# Side-chain replacements in a minibinder against a DsbD N-terminal domain protein

The target was the thiol:disulfide interchange protein DsbD N-terminal domain-containing protein from Mucilaginibacter sp. PPCGB 2223.

Target sequence: MFLALLCCCQTICLGQILKPVKWSYASKKLDEHHAVIYFKADIDDGWHIYSLNQPDGGPKKTTFVLNRNTGFTANGKPIEPKPKKHFEKAFGIYVYYFEHSVIFQQKILIKKPQTTIKGTLTFMVCNNHQCLSPEDIEFAIPIN

Starting binder sequence: DKKRALKIMQKFLDYVKRILKKNNSEKVKEKLRKITEKLMVAMKDPLPDKEYYKYYFQLKKLLA

Folding the sequences together gives this model.
Amino acid sequence: MFLALLCCCQTICLGQILKPVKWSYASKKLDEHHAVIYFKADIDDGWHIYSLNQPDGGPKKTTFVLNRNTGFTANGKPIEPKPKKHFEKAFGIYVYYFEHSVIFQQKILIKKPQTTIKGTLTFMVCNNHQCLSPEDIEFAIPIN
Amino acid sequence: DKKRALKIMQKFLDYVKRILKKNNSEKVKEKLRKITEKLMVAMKDPLPDKEYYKYYFQLKKLLA
């Protein structure tokens, strides 16, 4: 009976899903026609995600795909801070990545008041021992 | 085309494992890395992301 309880607790703990990245969103209305939306990743120690500009043949780059809407237009490409750089011998490629915390920005041209920006972000997260499968997250960011 | 890409990737992974079991020198790894680099670029489109990045990580560990 006591051993069965210990086995049950161990099984439950081993079944937990790893979620090493927490995403949060914000917006800032600059004027009636211009806004910026922000994507913040909080990344657990030892884990990292990849640059928007990561070349093919390496890990999956981070992407933000905004759903088409008559209330806004994307104003240029998403903006990232300067990533860290590492040469990955296995694939002969430079890997560009972020640790701890990163904020991405997307400039927006507002066409209608009370616009909400919906879309899908995709990212891949790795540590030194494993990579999780690339993940898609749906977002909805109101412009106030 | 997905079925063929998966078969190619699995055969290559098995090949890398067999070669490195016999000889894991840096010189052998460098030769395998050059092939792997070209193959991973070629296989990006025909493979679904989940399968592609599964092979990506396995090859990264073997050829580190």

All structures and binding outcomes described here were computed rather than measured.

## Y56I

Binder Y56, on helix 3, lay against target G58, P59, F91 and M124. Set against the starting design, the Y56I mutant was far inferior in predicted binding. It could not be placed reliably on the target, possibly because short, branched isoleucine could not cover the same surface as a ring.

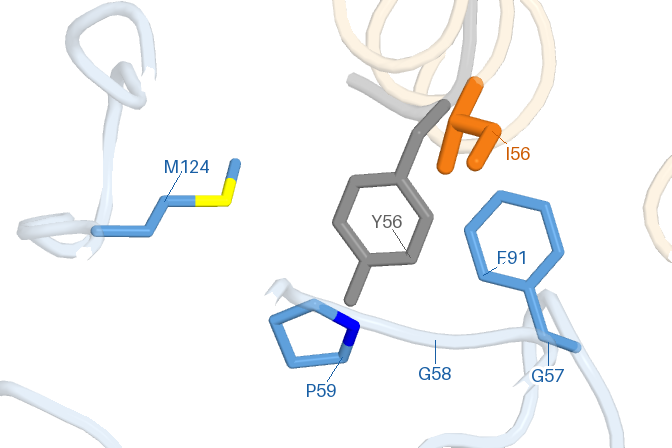
Y56I, with the old side chain in gray, the new one in orange, and target G57, G58, P59, F91 and M124 in blue. The close-ups each come from a single predicted structure, whose polar contacts are dashed; the description keeps to bonds found in a majority of the models.

## F57W

Binder F57, also on helix 3, touched target H129, Q130 and C131. With F57W, predicted binding stayed about where it was, and the starting design remained the current lead. Tryptophan met the same residues, suggesting that the larger ring found little more to engage.

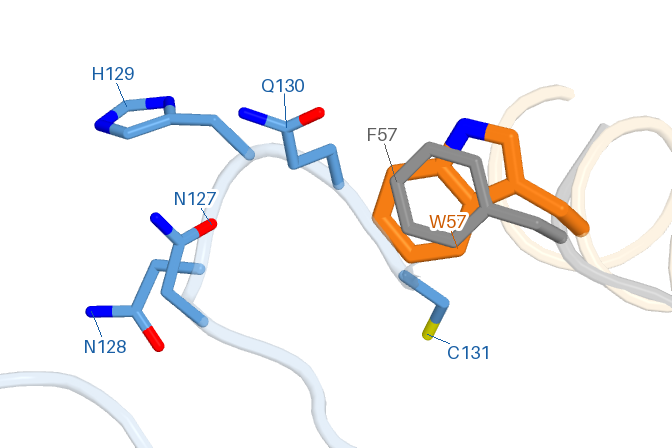
F57W beside the target segment from N127 to C131.

## Y56R

Y56R put a flexible, charged side chain in place of the binder ring that covered target G58, P59, F91 and M124. The replacement was predicted to be strongly destabilizing for binding. No dependable bound arrangement emerged, and arginine was probably a poor match for this largely nonpolar patch.

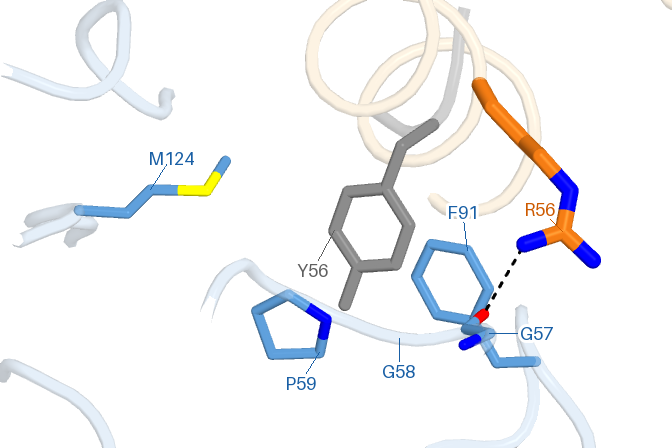
Y56R with target G57, G58, P59, F91 and M124.

## E37Y

Binder E37, on helix 2, rested against target F91. The E37Y mutant was predicted to bind far more tightly than the starting design and became the current lead.

Tyrosine kept the contact with target F91, reached G57 and I93, and formed a hydrogen bond to the backbone of D56. Elsewhere, binder R33 gained a hydrogen bond to the backbone of target K89, and binder K60 met target A90. A ring probably suited these nonpolar neighbors better than a carboxylate, with the hydroxyl adding a polar anchor.

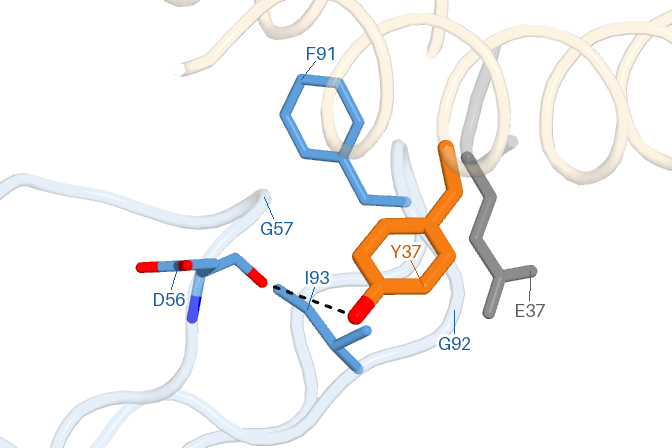
E37Y with target D56, G57, F91, G92 and I93.

## Y56F

Y56F removed only the hydroxyl from the binder ring facing target G58, P59, F91 and M124. Compared with the current lead, now carrying E37Y, its predicted binding was inferior. Phenylalanine retained all these partners, so the contacts did not explain the apparent value of the hydroxyl.

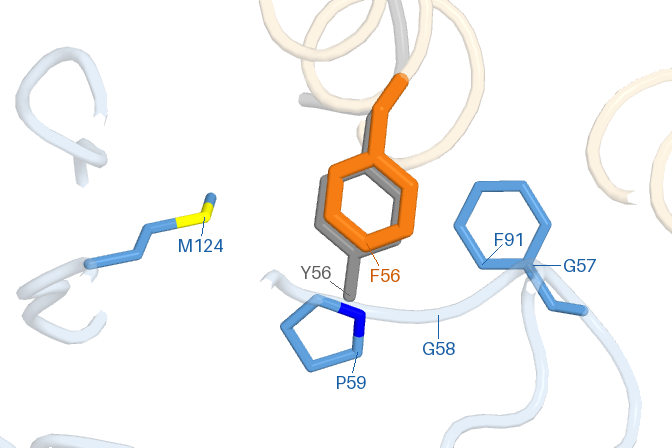
Y56F near target G57, G58, P59, F91 and M124.

## L63M

Binder L63, near the end of helix 3, touched target A90. When it was replaced with methionine, modelled binding got worse. The contact with A90 survived, but binder R33 lost its hydrogen bond to the backbone of target K89, and binder L59 parted from target F91. The longer side chain may have shifted how the helices were seated.

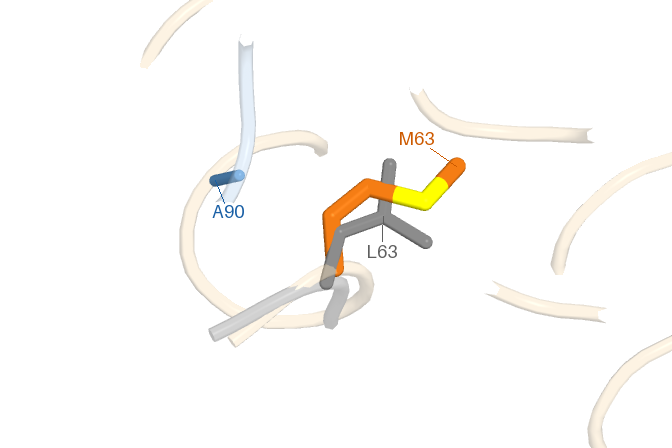
L63M next to target A90.

## E26M

E26M removed the helix 2 carboxylate that formed a salt bridge with target K89. The computed effect on binding was destabilizing. Methionine made no lasting contact with the target, which suggested that the charge pair had been useful.

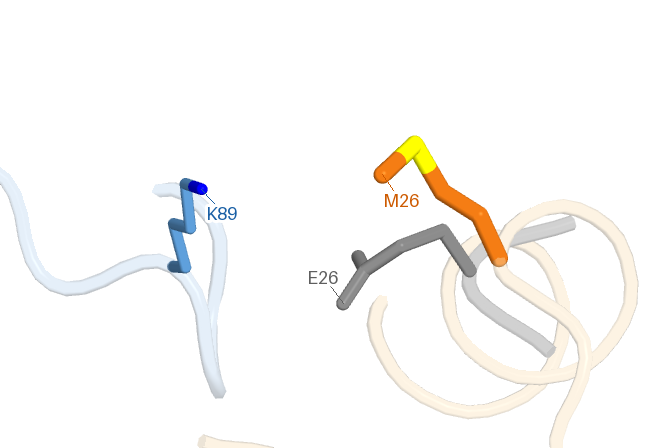
E26M opposite target K89.

## Y53K

Binder Y53, on helix 3, sat against target P59, K60, M124 and P134. The Y53K mutant was expected to bind far less tightly than the current lead. Its position on the target could not be established. The likely causes were the loss of a ring against the prolines and methionine, and the added positive charge near target K60.

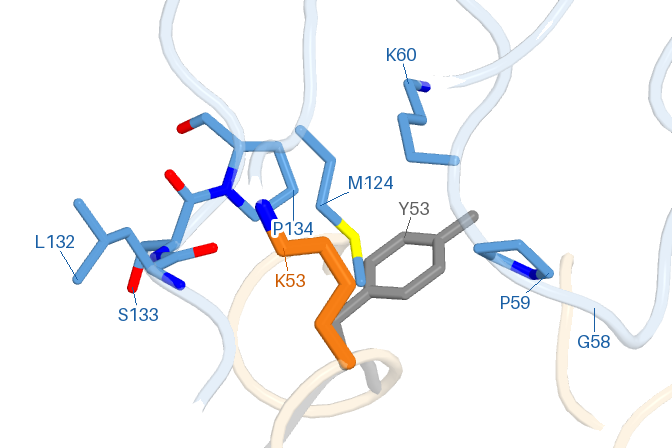
Y53K laid onto the earlier design's pose, with target residues including P59, K60, M124 and P134.

## K44S

Binder K44, on helix 2, lay close to target K60, another positive charge. Against the current lead, the K44S mutant had inferior predicted binding. Serine found no steady partner, although binder Y53 gained a hydrogen bond to the backbone of target K60. The contacts did not show why removing an apparent repulsion was unfavorable.

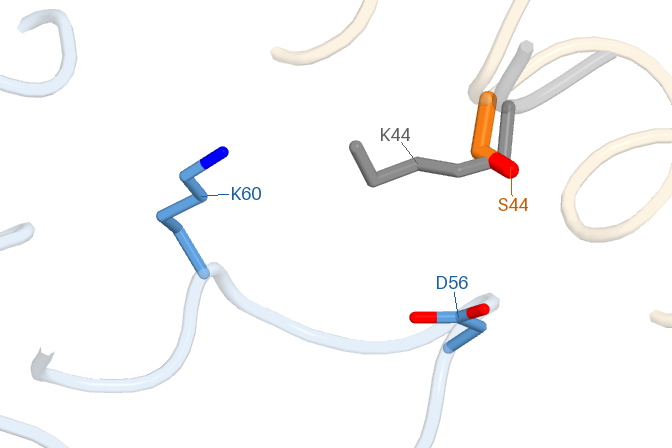
K44S with target D56 and K60.

## Y37W

Binder Y37 touched target G57, F91 and I93 and was hydrogen-bonded to the backbone of D56. With Y37W, predicted binding worsened.

Tryptophan kept the packing and added target G58, but lacked the bond to D56. Binder M40 lost contact with target F91, as did binder Y56 with target M124. New hydrogen bonds ran from binder Y52 to the target backbone at G57, and from binder Y53 to the backbone at target G58 and K60. These apparently did not repay the lost anchor and the disturbed packing nearby.

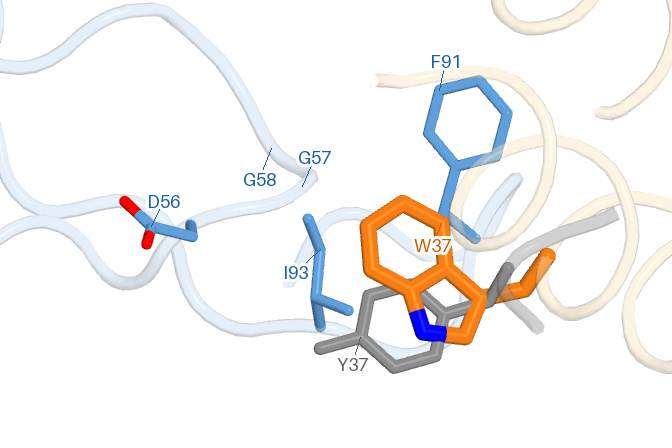
Y37W among target D56, G57, G58, F91 and I93.

## F57M

F57M exchanged the binder ring beside target H129, Q130 and C131 for a flexible nonpolar chain. The replacement was predicted to be roughly neutral for binding and was not kept. Methionine reached Q130 and C131 but not H129, and binder M40 lost contact with target F91. An aromatic ring thus seemed dispensable at position 57.

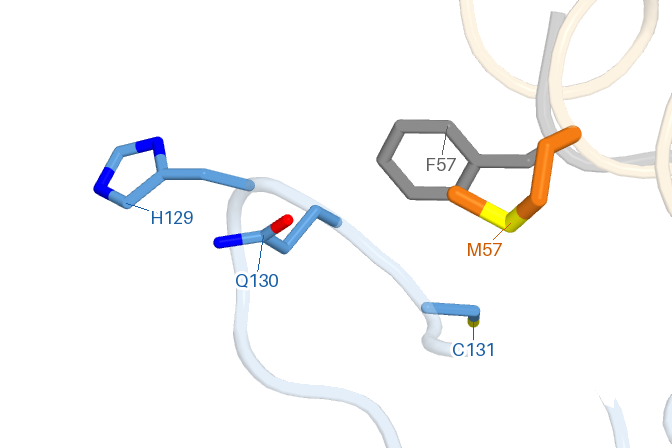
F57M beside target H129, Q130 and C131.

## Y53F

Y53F took the hydroxyl off the binder ring that met target P59, K60, M124 and P134. This mutant was predicted to bind less tightly than the current lead. The ring kept those neighbors, and binder K44 gained a contact with target D56. The hydroxyl appeared to matter, though no lost contact accounted for it.

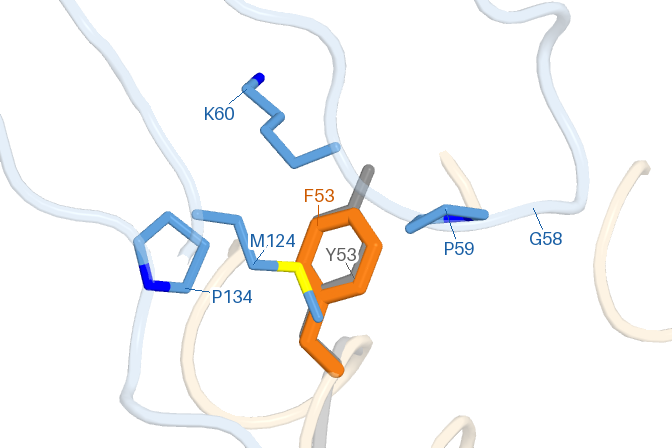
Y53F with target G58, P59, K60, M124 and P134.

## K60H

Binder K60, on helix 3, lay along target E88, A90 and F91 and formed a salt bridge with E88. Set against the current lead, K60H was inferior in modelled binding.

Histidine kept these neighbors but made a hydrogen bond to E88 in place of the salt bridge. Binder Y56 lost target M124, and binder F57 lost target H129 and Q130. Meanwhile, binder M40 reached target G57, and binder Y53 gained hydrogen bonds to the backbone of target G58 and K60. The lost charge pair and helix 3 contacts probably outweighed those gains.

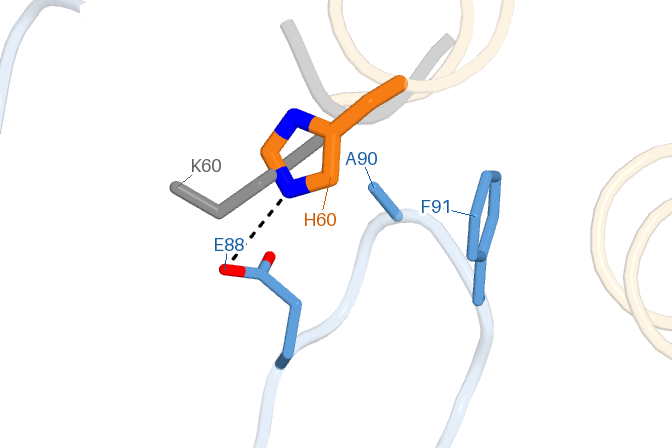
Binder K60H with target E88, A90 and F91.

## F57W in the E37Y background

F57W was tested again, now alongside E37Y, at the binder position facing target H129, Q130 and C131. Predicted binding stayed essentially level, and the replacement was not carried forward. Tryptophan kept the same partners, consistent with a site tolerant of different large nonpolar side chains.

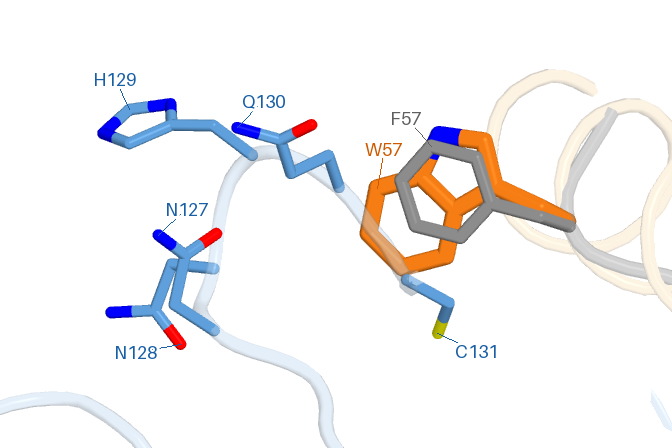
F57W with target N127, N128, H129, Q130 and C131.

## K60M

K60M substituted an uncharged chain of similar size for the binder lysine that paired with target E88 and touched A90 and F91. The prediction was a large destabilization of binding. Methionine preserved the packing but could not form the salt bridge. Together with K60H, this pointed to the positive charge as the key feature here.

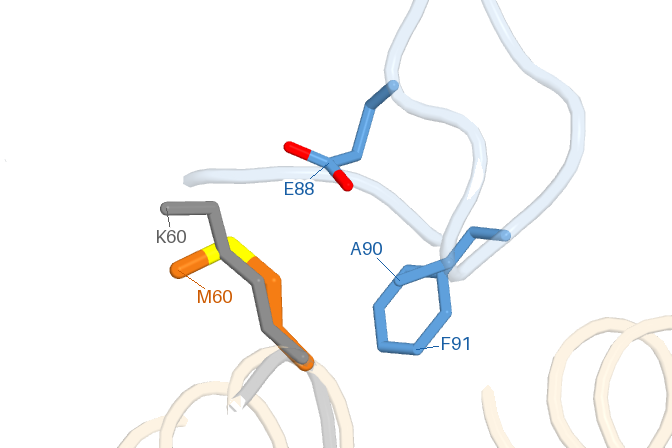
Binder K60M near target E88, A90 and F91.

## L59T

Binder L59, on helix 3, leaned on target F91. The L59T mutant was expected to bind much less tightly than the current lead. Threonine still touched F91, but the hydrogen bond from binder R33 to the backbone of target K89 disappeared. A smaller, more polar side chain probably covered the target ring less well.

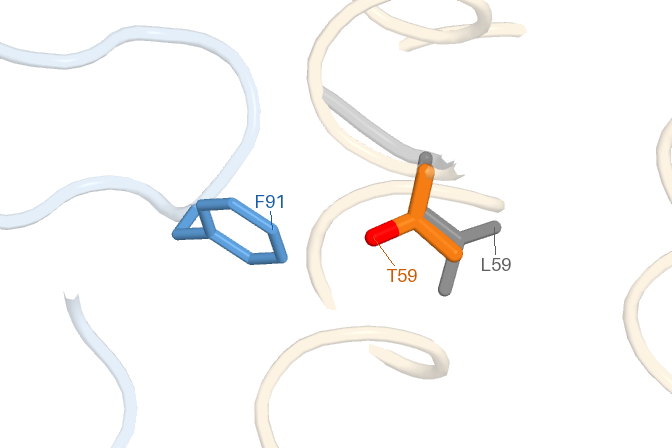
L59T beside target F91.

## L59F

L59F placed an aromatic ring where the binder leucine met target F91. Predicted binding got better, and this mutant became the current lead. Phenylalanine kept F91 as its partner, while binder K60 lost contact with target A90. Given the result with threonine, a broader nonpolar surface against F91 was the likely benefit.

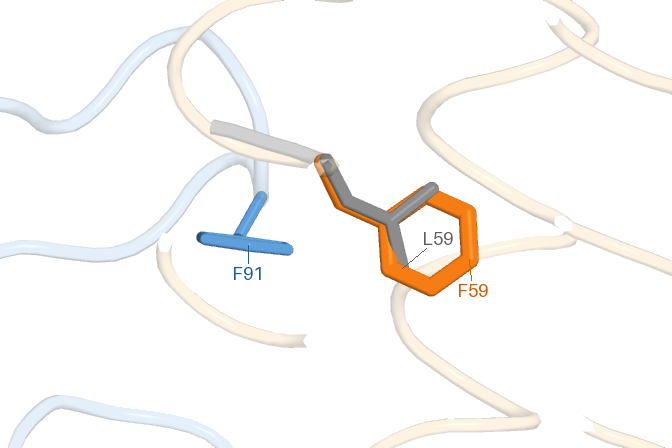
L59F beside target F91.

## E37Y with L59F

The best design overall carried E37Y and L59F. It was predicted to bind far better than the starting design, and its interface was modelled with confidence.

Final binder sequence: DKKRALKIMQKFLDYVKRILKKNNSEKVKEKLRKITYKLMVAMKDPLPDKEYYKYYFQFKKLLA

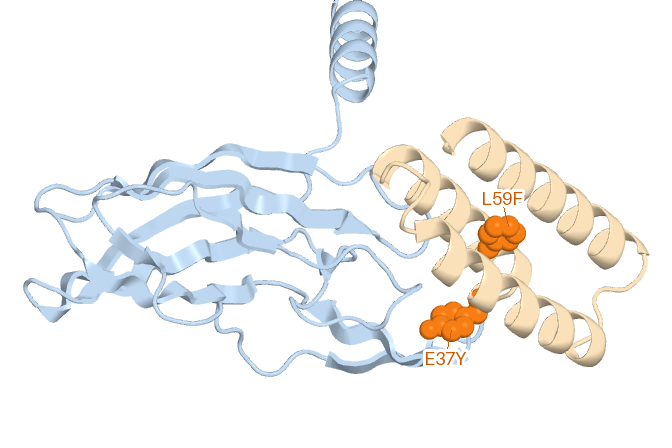
The whole final complex, with the target in pale blue, the binder in pale orange, and the E37Y and L59F side chains as orange spheres.

## What the predictions favored

The predictions favored enclosing target F91 in aromatic and nonpolar surface, supplied by binder T36, Y37, M40, Y56, F59 and the stem of K60. At position 37, tyrosine, which also bonded to the backbone of target D56, was preferred over glutamate and tryptophan. At position 59, phenylalanine was preferred over leucine. Tyrosine was also the best residue tested at binder positions 53 and 56, around target P59, where even phenylalanine fell short.

Around this core, the predictions favored complementary charges, with binder K60 opposite target E88 and binder E26 opposite target K89. Binder D49 paired with target K60, and binder R33 bonded to the backbone of target K89, but neither was varied. Binder K44 and L63 were each preferred over the one alternative tried, whereas position 57 accepted phenylalanine, tryptophan or methionine about equally.

The replacements most worth avoiding, by predicted binding, were those that removed the ring at binder position 53 or 56, put a small polar residue at 59, or swapped the lysine at 60 for a nonpolar chain.